# Shaping a minibinder against a Simonsiella muelleri peptidase domain

A surface that mixes arginine and lysine with aromatic rings and exposed backbone poses an awkward chemical problem: a binder must cover it while replacing the hydrogen bonds that its polar groups make with water. Such was the site on this target, the peptidase M15A C-terminal domain-containing protein from Simonsiella muelleri.

Target sequence: MTEEVKQEWADENIVNVYVDDISEEAKVPPEAQEPPKPLPKPVDLITPNFALSEFTKSDTANRLGLKNIPNNQERANIKRVAEWLEKLRELLAEKHGRVIPIRITSGFRSAEVNKRVGGRPNSAHRYGLATDIQAVGLSIKQLTYDIYEFIEAGKLPRPDQLIREMPKGGGQWVHVGLSHGQPRGQYMVYEVIAATGRNGYKTVGAFKNPELA

The binder had 71 residues, arranged as three helices and a tail.

Starting sequence: SDEFERDVDYYSDRNDDTMSRLWAAQGRGDAAAARRAQREFDRLDEEYEEFEEENPEDAARRKAAGAGRRW

Structure prediction before any mutation:
């Protein structure tokens, strides 16, 4: 039995305990997405362009009948993330000459949601400090590079983590985690590791401009 | 294993306790207490990494089930 077959068999057995956490939005490559239709302004806006519900929506919670309700401190953290995204939205529009909608494919995870998806116990999603995003009309590689460039130019506050996630099995997004205190500024990728044929995390020193590669 | 999952729950509880202390210290303006709680949160992350390294089969099963999970 090959290692890939063993791993696929193990994944099937794990499904009875854990569920995947790839939202339907994350499964569609963002460069292929059409801009969303304009919607009525939500009543739960926490910043000019982001509503609380965009961070608390969870396909996993709905599928499992779980609540995904942040406490007051977690809501304050979600607002910090929304404010960071407002700066990103402005910078992207400046760079690309048009409004580029940011889609939140995953935000806040309650403890139970995080457990059911097999999330790391200290995931910033647990505490409202992480967001997984796409930018409509930009590839994940371009979005990641733009964020990296803005951070290194001092235009966007340094996050604790910036991760380009393009796992085997579908779905792609950028993970941004803000710090609880002092940011580490970790740059990482989540992708198939050639040596193992499996998804894995790897720290990188920089992201490269995909237009020059 | 049931032991692995129970230990993961233990780390989750310790992280929540640490975060509660961090938020309380920040709310009262106690920078020293906030830094101590932050260092403990970071140390728990290192301990969890070692825990996964000591339990590679269980850790691999957990990672394979999820996509996009962060530290």
């Amino acid at each position: 039995m090959t290692e890939e077959v063993k791993q696929e068999w193990a994944d099937e057995n794990i499904v009875n305990v854990y569920v995947d956490d790839i939202s339907e939005e994350a499964k569609v490559p963002p460069e292929a997405q059409e801009p969303p239709k304009p919607l009525p302004k939500p009543v739960d806006l926490i910043t000019p362009n982001f509503a609380l519900s965009e961070f608390t929506k969870s396909d996993t919670a709905n599928r499992l009948g779980l609540k995904n309700i942040p406490n007051n401190q977690e809501r304050a953290n979600i607002k910090r993330v929304a404010e960071w995204l407002e700066k990103l939205r402005e910078l992207l529009a400046e760079k690309h000459g048009r409004v580029i909608p940011i889609r939140i494919t995953s935000g806040f995870r309650s403890a139970e949601v995080n457990k059911r998806v097999g999330g790391r116990p200290n995931s910033a999603h647990r505490y409202g400090l992480a967001t997984d995003i796409q930018a409509v009309g930009l590839s994940i590689k371009q979005l990641t590079y733009d964020i990296y460039e803005f951070i290194e130019a001092g235009k966007l506050p340094r996050p604790d983590q910036l991760i380009r996630e393009m796992p085997k099995g579908g779905g792609q997004w950028v993970h941004v985690g803000l710090s609880h205190g002092q940011p580490r500024g970790q740059y990482m990728v989540y992708e198939v590791i050639a040596a193992t044929g499996r998804n894995g995390y790897k720290t990188v020193g920089a992201f490269k401009n995909p237009e020059l590669a | 294993s049931d032991e692995f999952e129970r230990d993961v729950d233990y780390y989750s509880d310790r992280n929540d306790d640490t975060m509660s202390r961090l938020w309380a210290a920040q709310g009262r303006g106690d920078a020293a207490a906030a830094r101590r709680a932050q260092r403990e949160f970071d140390r728990l992350d290192e301990e969890y990494e070692e825990f996964e390294e000591e339990n590679p089969e269980d850790a691999a099963r957990r990672k394979a089930a999820g996509a996009g999970r962060r530290w």

All structures and binding effects described here were computed rather than measured, and only experiments could confirm them. Each design was made from, and compared with, the best one so far, called the reference. Target residues are identified as such, and all others belong to the binder.

## Helix 2 and the tail around target R120

The first design combined W23M, D45S and A67D. In helix 1, W23 had rested against target Q73 and Y127. In helix 2, D45 had formed a salt bridge with target R120 and hydrogen bonds with target R120 and N122, while A67 in the tail had only grazed target D21.

Together the edits were predicted to be harmful. M23 traded target Y127 for H180, S45 kept only the bond to target N122, and D67 paired its backbone with that of target V117. Lost aromatic packing may have outweighed the gains, but no edit was isolated.

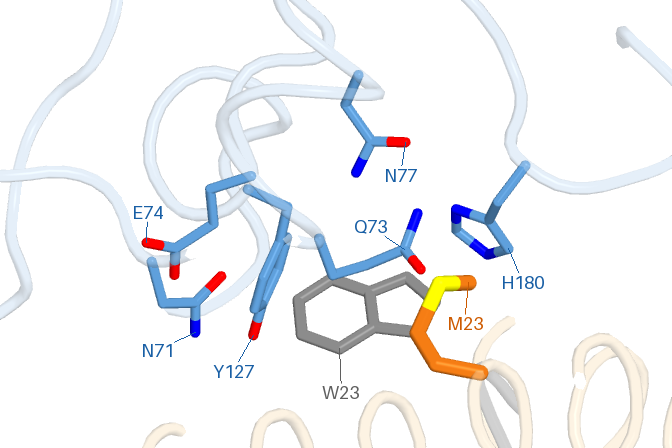
W23M near target Q73, Y127 and H180, with the old side chain in gray, the new one in orange and target residues in blue. Dashes in these pictures mark polar contacts in a single prediction; the text goes by what most predictions agree on, which may be fewer bonds.

Next, E49W replaced a helix 2 glutamate that had formed a salt bridge with target R120. This edit was predicted to be harmful. The tryptophan lay against the same arginine, but the binder shifted and D45 lost its backbone hydrogen bond there. A bulky ring was probably a poor substitute for a complementary charge.

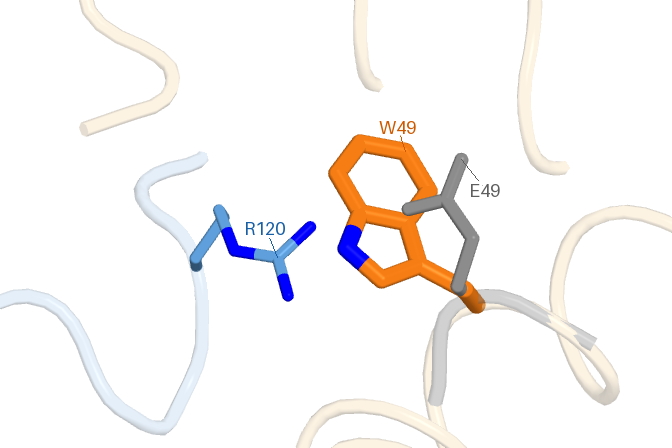
E49W beside target R120.

In the tail, R69F changed a residue that had made a backbone hydrogen bond with target Y201. It was predicted to be harmless but no improvement, so the reference stayed. F69 touched target D21 and V117 and bonded backbone to backbone with target R120, while G68 took over the bond to target Y201. The tail seemed to have found an equivalent arrangement.

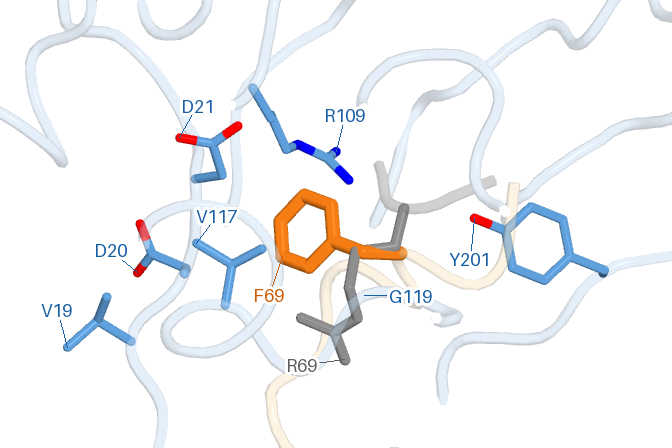
R69F among target D21, R109, V117 and Y201.

D45E lengthened by one carbon the acid that had engaged target R120 and N122. The prediction was that this was harmless, and it was not kept. E45 left both partners for a salt bridge with target R184, so one ion pair may have compensated for another.

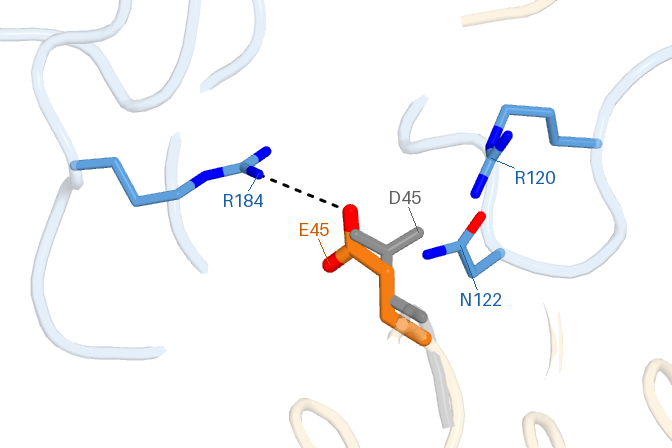
D45E with target R120, N122 and R184.

## Helix 3 and the tail along the target's glycine loop

R62Y, R69K and R70V came together. R62, in helix 3, had hydrogen-bonded to target Y18 and the backbone of target G118 and G119. R69 had its backbone bond to target Y201, and R70 had leaned on that ring.

This design was predicted to be helpful and became the reference. Y62 covered target K115, G118 and G119, still bonding to the last. K69 reached target R109 and W173, and V70 paired backbones with target R120. Elsewhere, E52 gained a salt bridge to target R120 and G68 a backbone bond to target Y201. Glycines leave room for a ring to lie against the main chain, which may have suited Y62, though the credit belonged to the set.

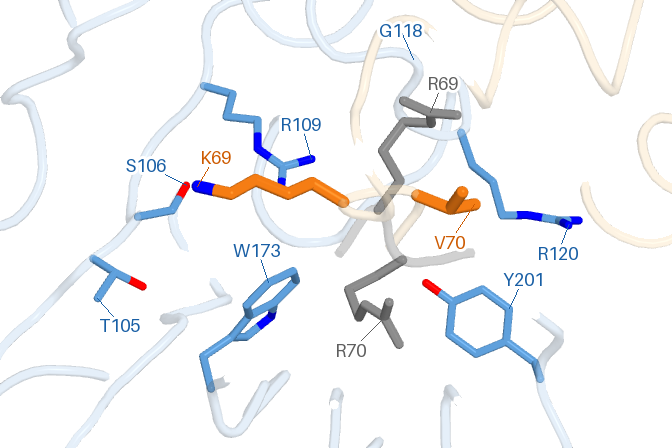
R69K and R70V near target R109, R120, W173 and Y201.

D45Q and G68M then altered the acid facing target R120 and N122 and the glycine newly bonded to target Y201. The pair was predicted to be very harmful. Q45 merely rested on target N122, M68 found no lasting partner, and the binder moved, separating L22 and Q26 from target H180. Because D45E had given up the original contacts harmlessly, a bulky side chain at position 68 was the likelier, though unproven, cause.

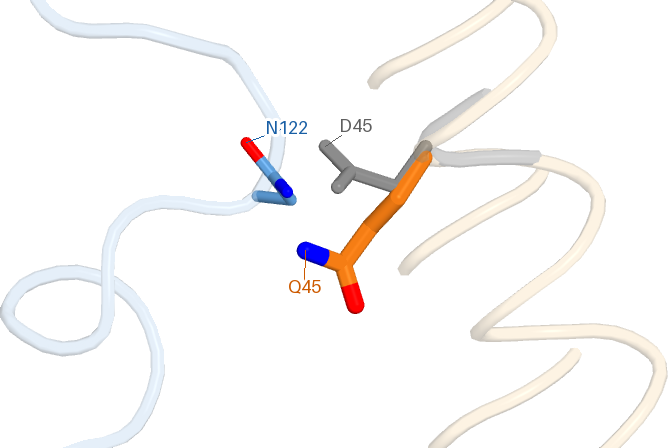
D45Q beside target N122, with the old binder superimposed on the new pose.

## The helices over target R126, Y127 and H180, and the tail's tip

In helix 1, M19H and L22T made two nonpolar residues polar. Both had touched target H180, and M19 also target Y127. The result was predicted to be harmful. Those contacts survived, and H19 added hydrogen bonds to target Q73 and N77, but W23 left target Y127 and E52 lost its salt bridge. The new bonds perhaps failed to repay the cost of removing polar groups from water.

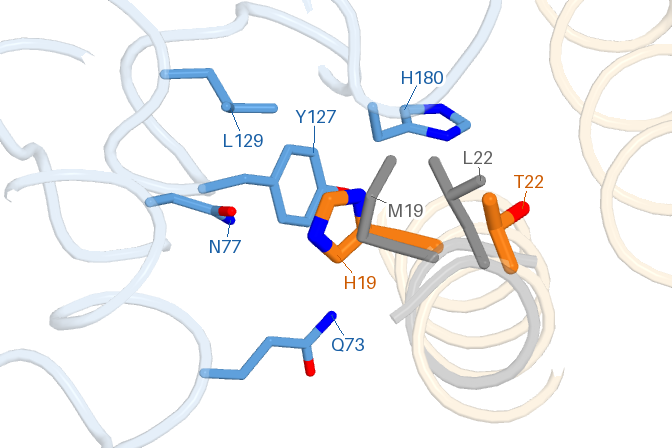
M19H and L22T near target Q73, N77, Y127 and H180.

Another design paired D45A with W71R. D45 had held target R120 and N122, while the terminal W71 had nestled among target R120, Q161, I163 and Y201, with backbone bonds to target R109 and H125. These edits were predicted to be harmless, leaving the reference unchanged. A45 touched target N122, R71 had no stable contact, and in a shifted pose V8 and N15 engaged target P121. The contacts did not readily explain why so much could be lost so cheaply.

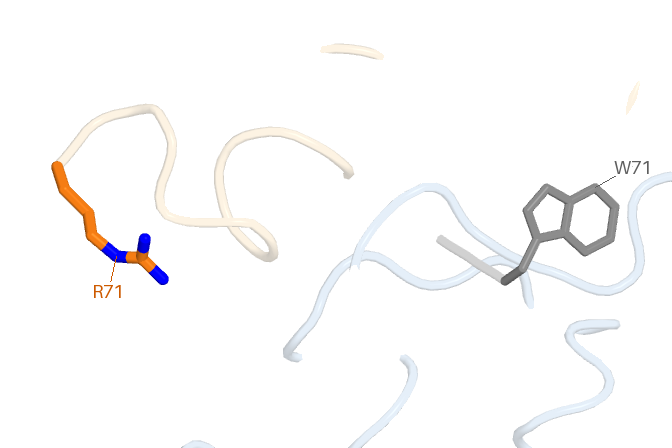
W71R, with the old binder overlaid on the new pose and no target residue near enough to draw.

M19R put a charge in place of the methionine lying against target Y127 and H180. On its own, it was predicted to be very harmful. R19 kept both neighbors and hydrogen-bonded to the histidine, but D16 lost its backbone bond to target Y127. Partly burying a positive charge was probably costly on this aromatic patch.

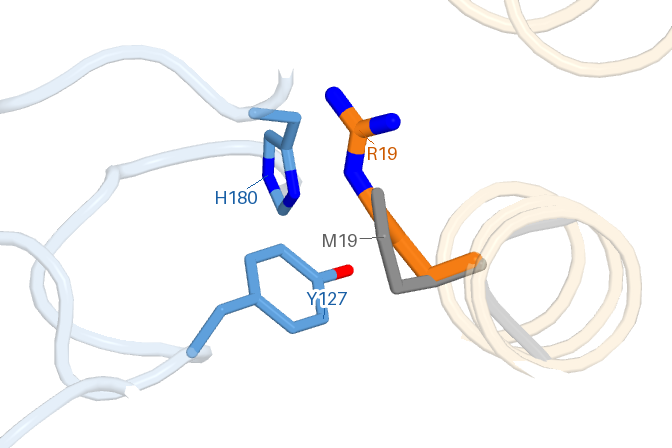
M19R against target Y127 and H180, with the old binder placed on the new pose.

D9E, S12A and D16R ran along one face of helix 1. D9 had paired with target K115, S12 had hydrogen-bonded to target R126, and D16 had made a salt bridge to that arginine and hydrogen bonds to target Y127. The combination was predicted to be severely harmful. E9 preserved its salt bridge, whereas A12 and R16 scarcely reached the target. Reversing the charge opposite target R126 was a plausible cause, although it was not tested alone.

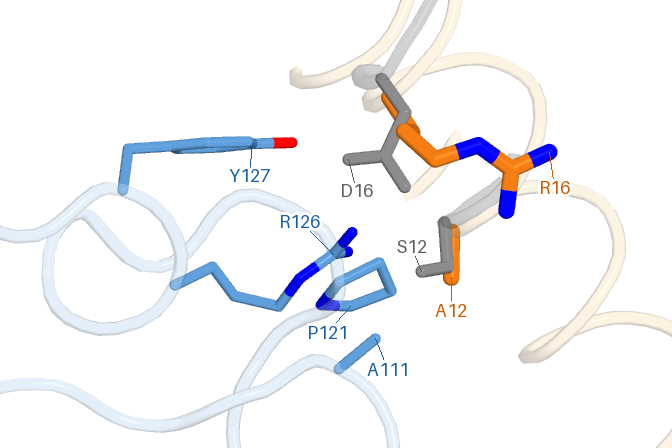
D16R and S12A near target P121, R126 and Y127.

S12Y and Q26H replaced the serine bonded to target R126 and a helix 1 glutamine bonded to the backbone of target H180. In the prediction, this design was very harmful. Y12 spread over target A111, K115, P121 and R126 and made new hydrogen bonds, including to target N114, yet H26 hardly met the target and the binder was displaced. The tyrosine may have acted as a wedge, gaining contacts at its neighbors' expense, though the lost Q26 bond could also have mattered.

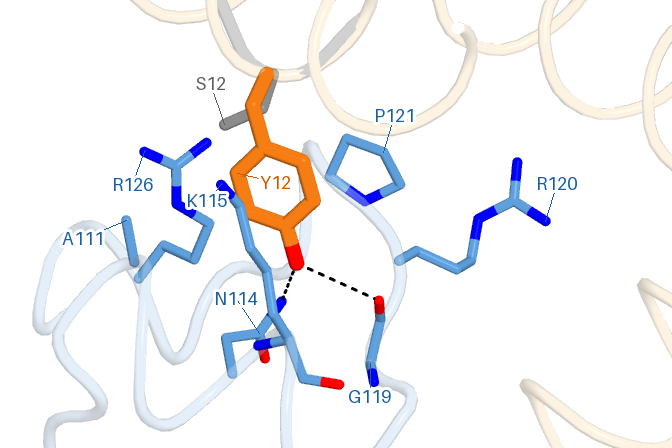
S12Y among target N114, K115, P121 and R126, with the old binder overlaid on the new pose.

With D16I and L22E, the acid facing target R126 and Y127 became nonpolar, and the leucine on target H180 became acidic. The exchange was predicted to be very harmful. No reliable bound arrangement emerged, so new contacts could not be assigned. The result fitted a need for D16 without excluding a cost from E22.

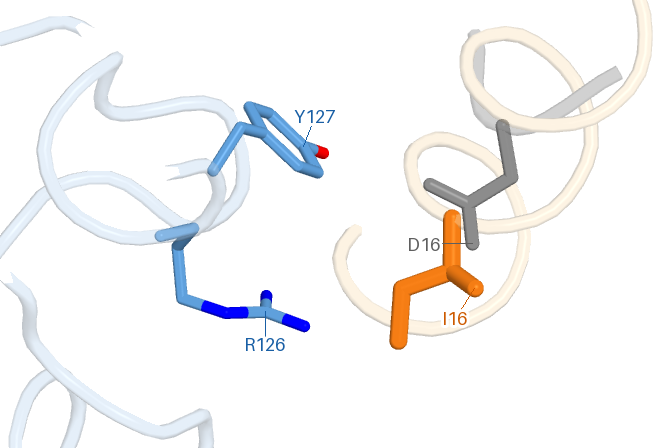
D16I with target R126 and Y127.

F41Y added a hydroxyl to the helix 2 ring that had sat against target N122, Y127 and H180. Predicted to be harmless, with no clear gain, it was not carried forward. Y41 bonded to the backbone of target N122 but no longer touched target Y127, apparently an even trade.

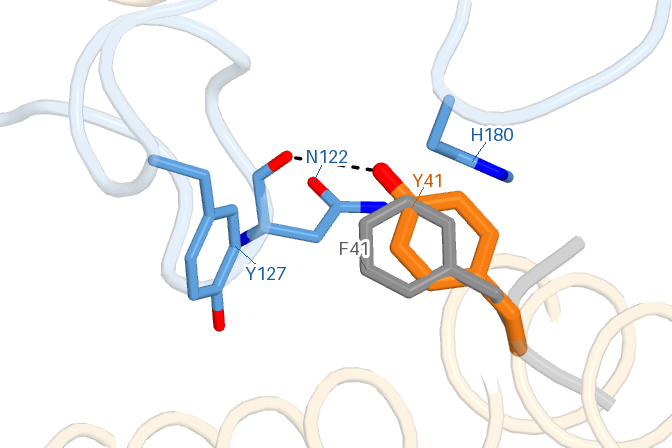
F41Y beside target N122, Y127 and H180.

## The target's K115 to R120 stretch and the neighboring helix contacts

Q26R and V70R introduced arginines at separate parts of the interface. Q26 had bonded to the backbone of target H180, and V70 had paired backbones with target R120 while touching target Y201.

The edits were predicted to be helpful, and both entered the reference. R26 kept its predecessor's bond. R70, a return to the starting residue, retained the valine's contacts and added packing on target R120, despite their like charges, and a backbone bond to target Y201. Nearby, A65 met target V117, and A67 and G68 bonded to target Y190. A better-seated tail could explain the gain, but the two edits were not separated.

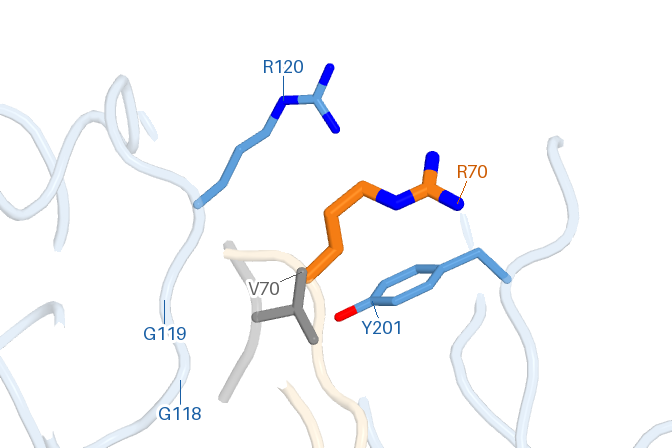
V70R near target G118, G119, R120 and Y201.

A65R enlarged the helix 3 alanine now touching target V117. This single edit was predicted to be helpful and was carried forward. R65 lay along target R116, V117 and G118 and hydrogen-bonded to the backbone of target K115, whose side chain gained a salt bridge with E5. A target helix ends here, and such ends expose carbonyl oxygens, which probably suited a long, positive hydrogen-bond donor.

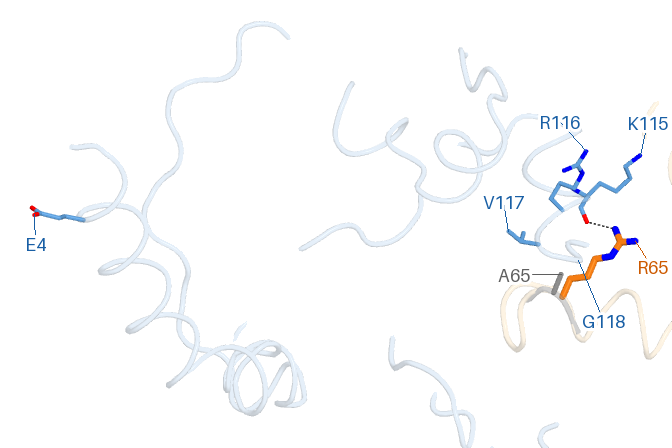
A65R alongside target K115, R116, V117 and G118.

R65A and G66A removed that arginine from target residues 115 to 118 and added a methyl to the glycine whose backbone had paired with target V117. Their joint effect was predicted to be very harmful. A65 had no persistent contact, A66 touched the valine without the hydrogen bond, and the pose changed. The loss seemed larger than simply undoing A65R, suggesting that glycine's backbone freedom mattered too.

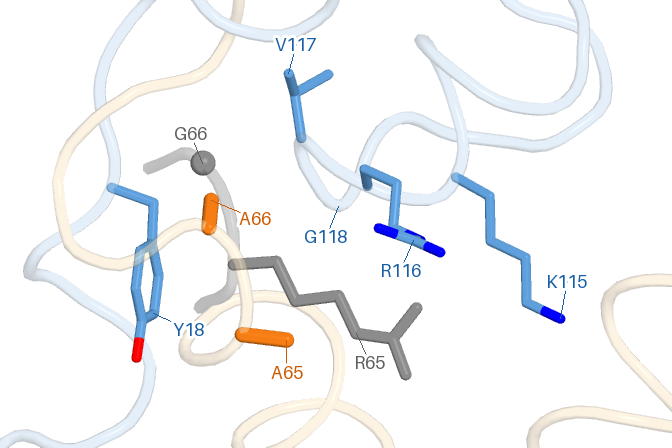
R65A and G66A near target K115, R116, V117 and G118.

M19I, F41L and E52D each preserved broad chemical character. M19 had contacted target Y127 and H180, F41 target N122 and H180, and E52, in helix 2, target R120. The set was predicted to be harmful. I19 kept both partners, but L41 and D52 no longer held the target steadily. The shorter side chains probably lacked reach, although isoleucine's branching may also have contributed.

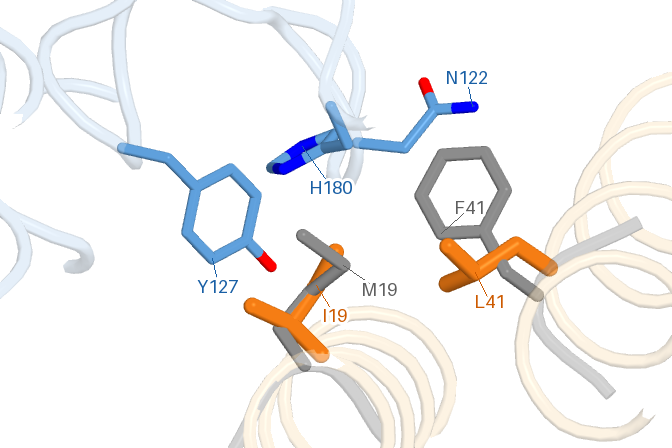
M19I and F41L with target N122, Y127 and H180.

## The whole interface

The best design was the one produced by A65R. It differed from the start by Q26R, R62Y, A65R and R69K and was predicted to be far better, with a confidently modelled interface.

Final sequence: SDEFERDVDYYSDRNDDTMSRLWAARGRGDAAAARRAQREFDRLDEEYEEFEEENPEDAARYKARGAGKRW

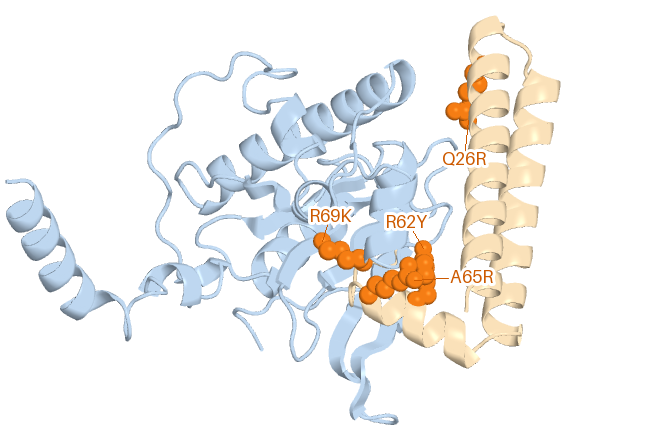
The final complex, with the target in pale blue, the binder in pale orange and side chains that differ from the start as orange spheres.

The predictions favored acids facing the target's positive charges: D16 at target R126, E5 and D9 at target K115, and the long E49 and E52 at target R120. Around target Y127 and H180, they favored nonpolar M19, L22 and W23 and an aromatic ring at 41. Along target residues 115 to 120, they favored tyrosine at 62, arginine at 65 and a tail able to make backbone hydrogen bonds, with glycines at 66 and 68. Arginines at 26 and 70 helped as a pair, while positions 45, 69 and 71 tolerated some substitutions.

The clearest things to avoid were arginine at 19 and tryptophan at 49. Combined edits also argued, less directly, against replacing D16, adding bulk at 12 or the tail glycines, and shortening 41 or 52. Throughout, the predictions tended to favor new contacts only when the binder kept its overall seat on the target.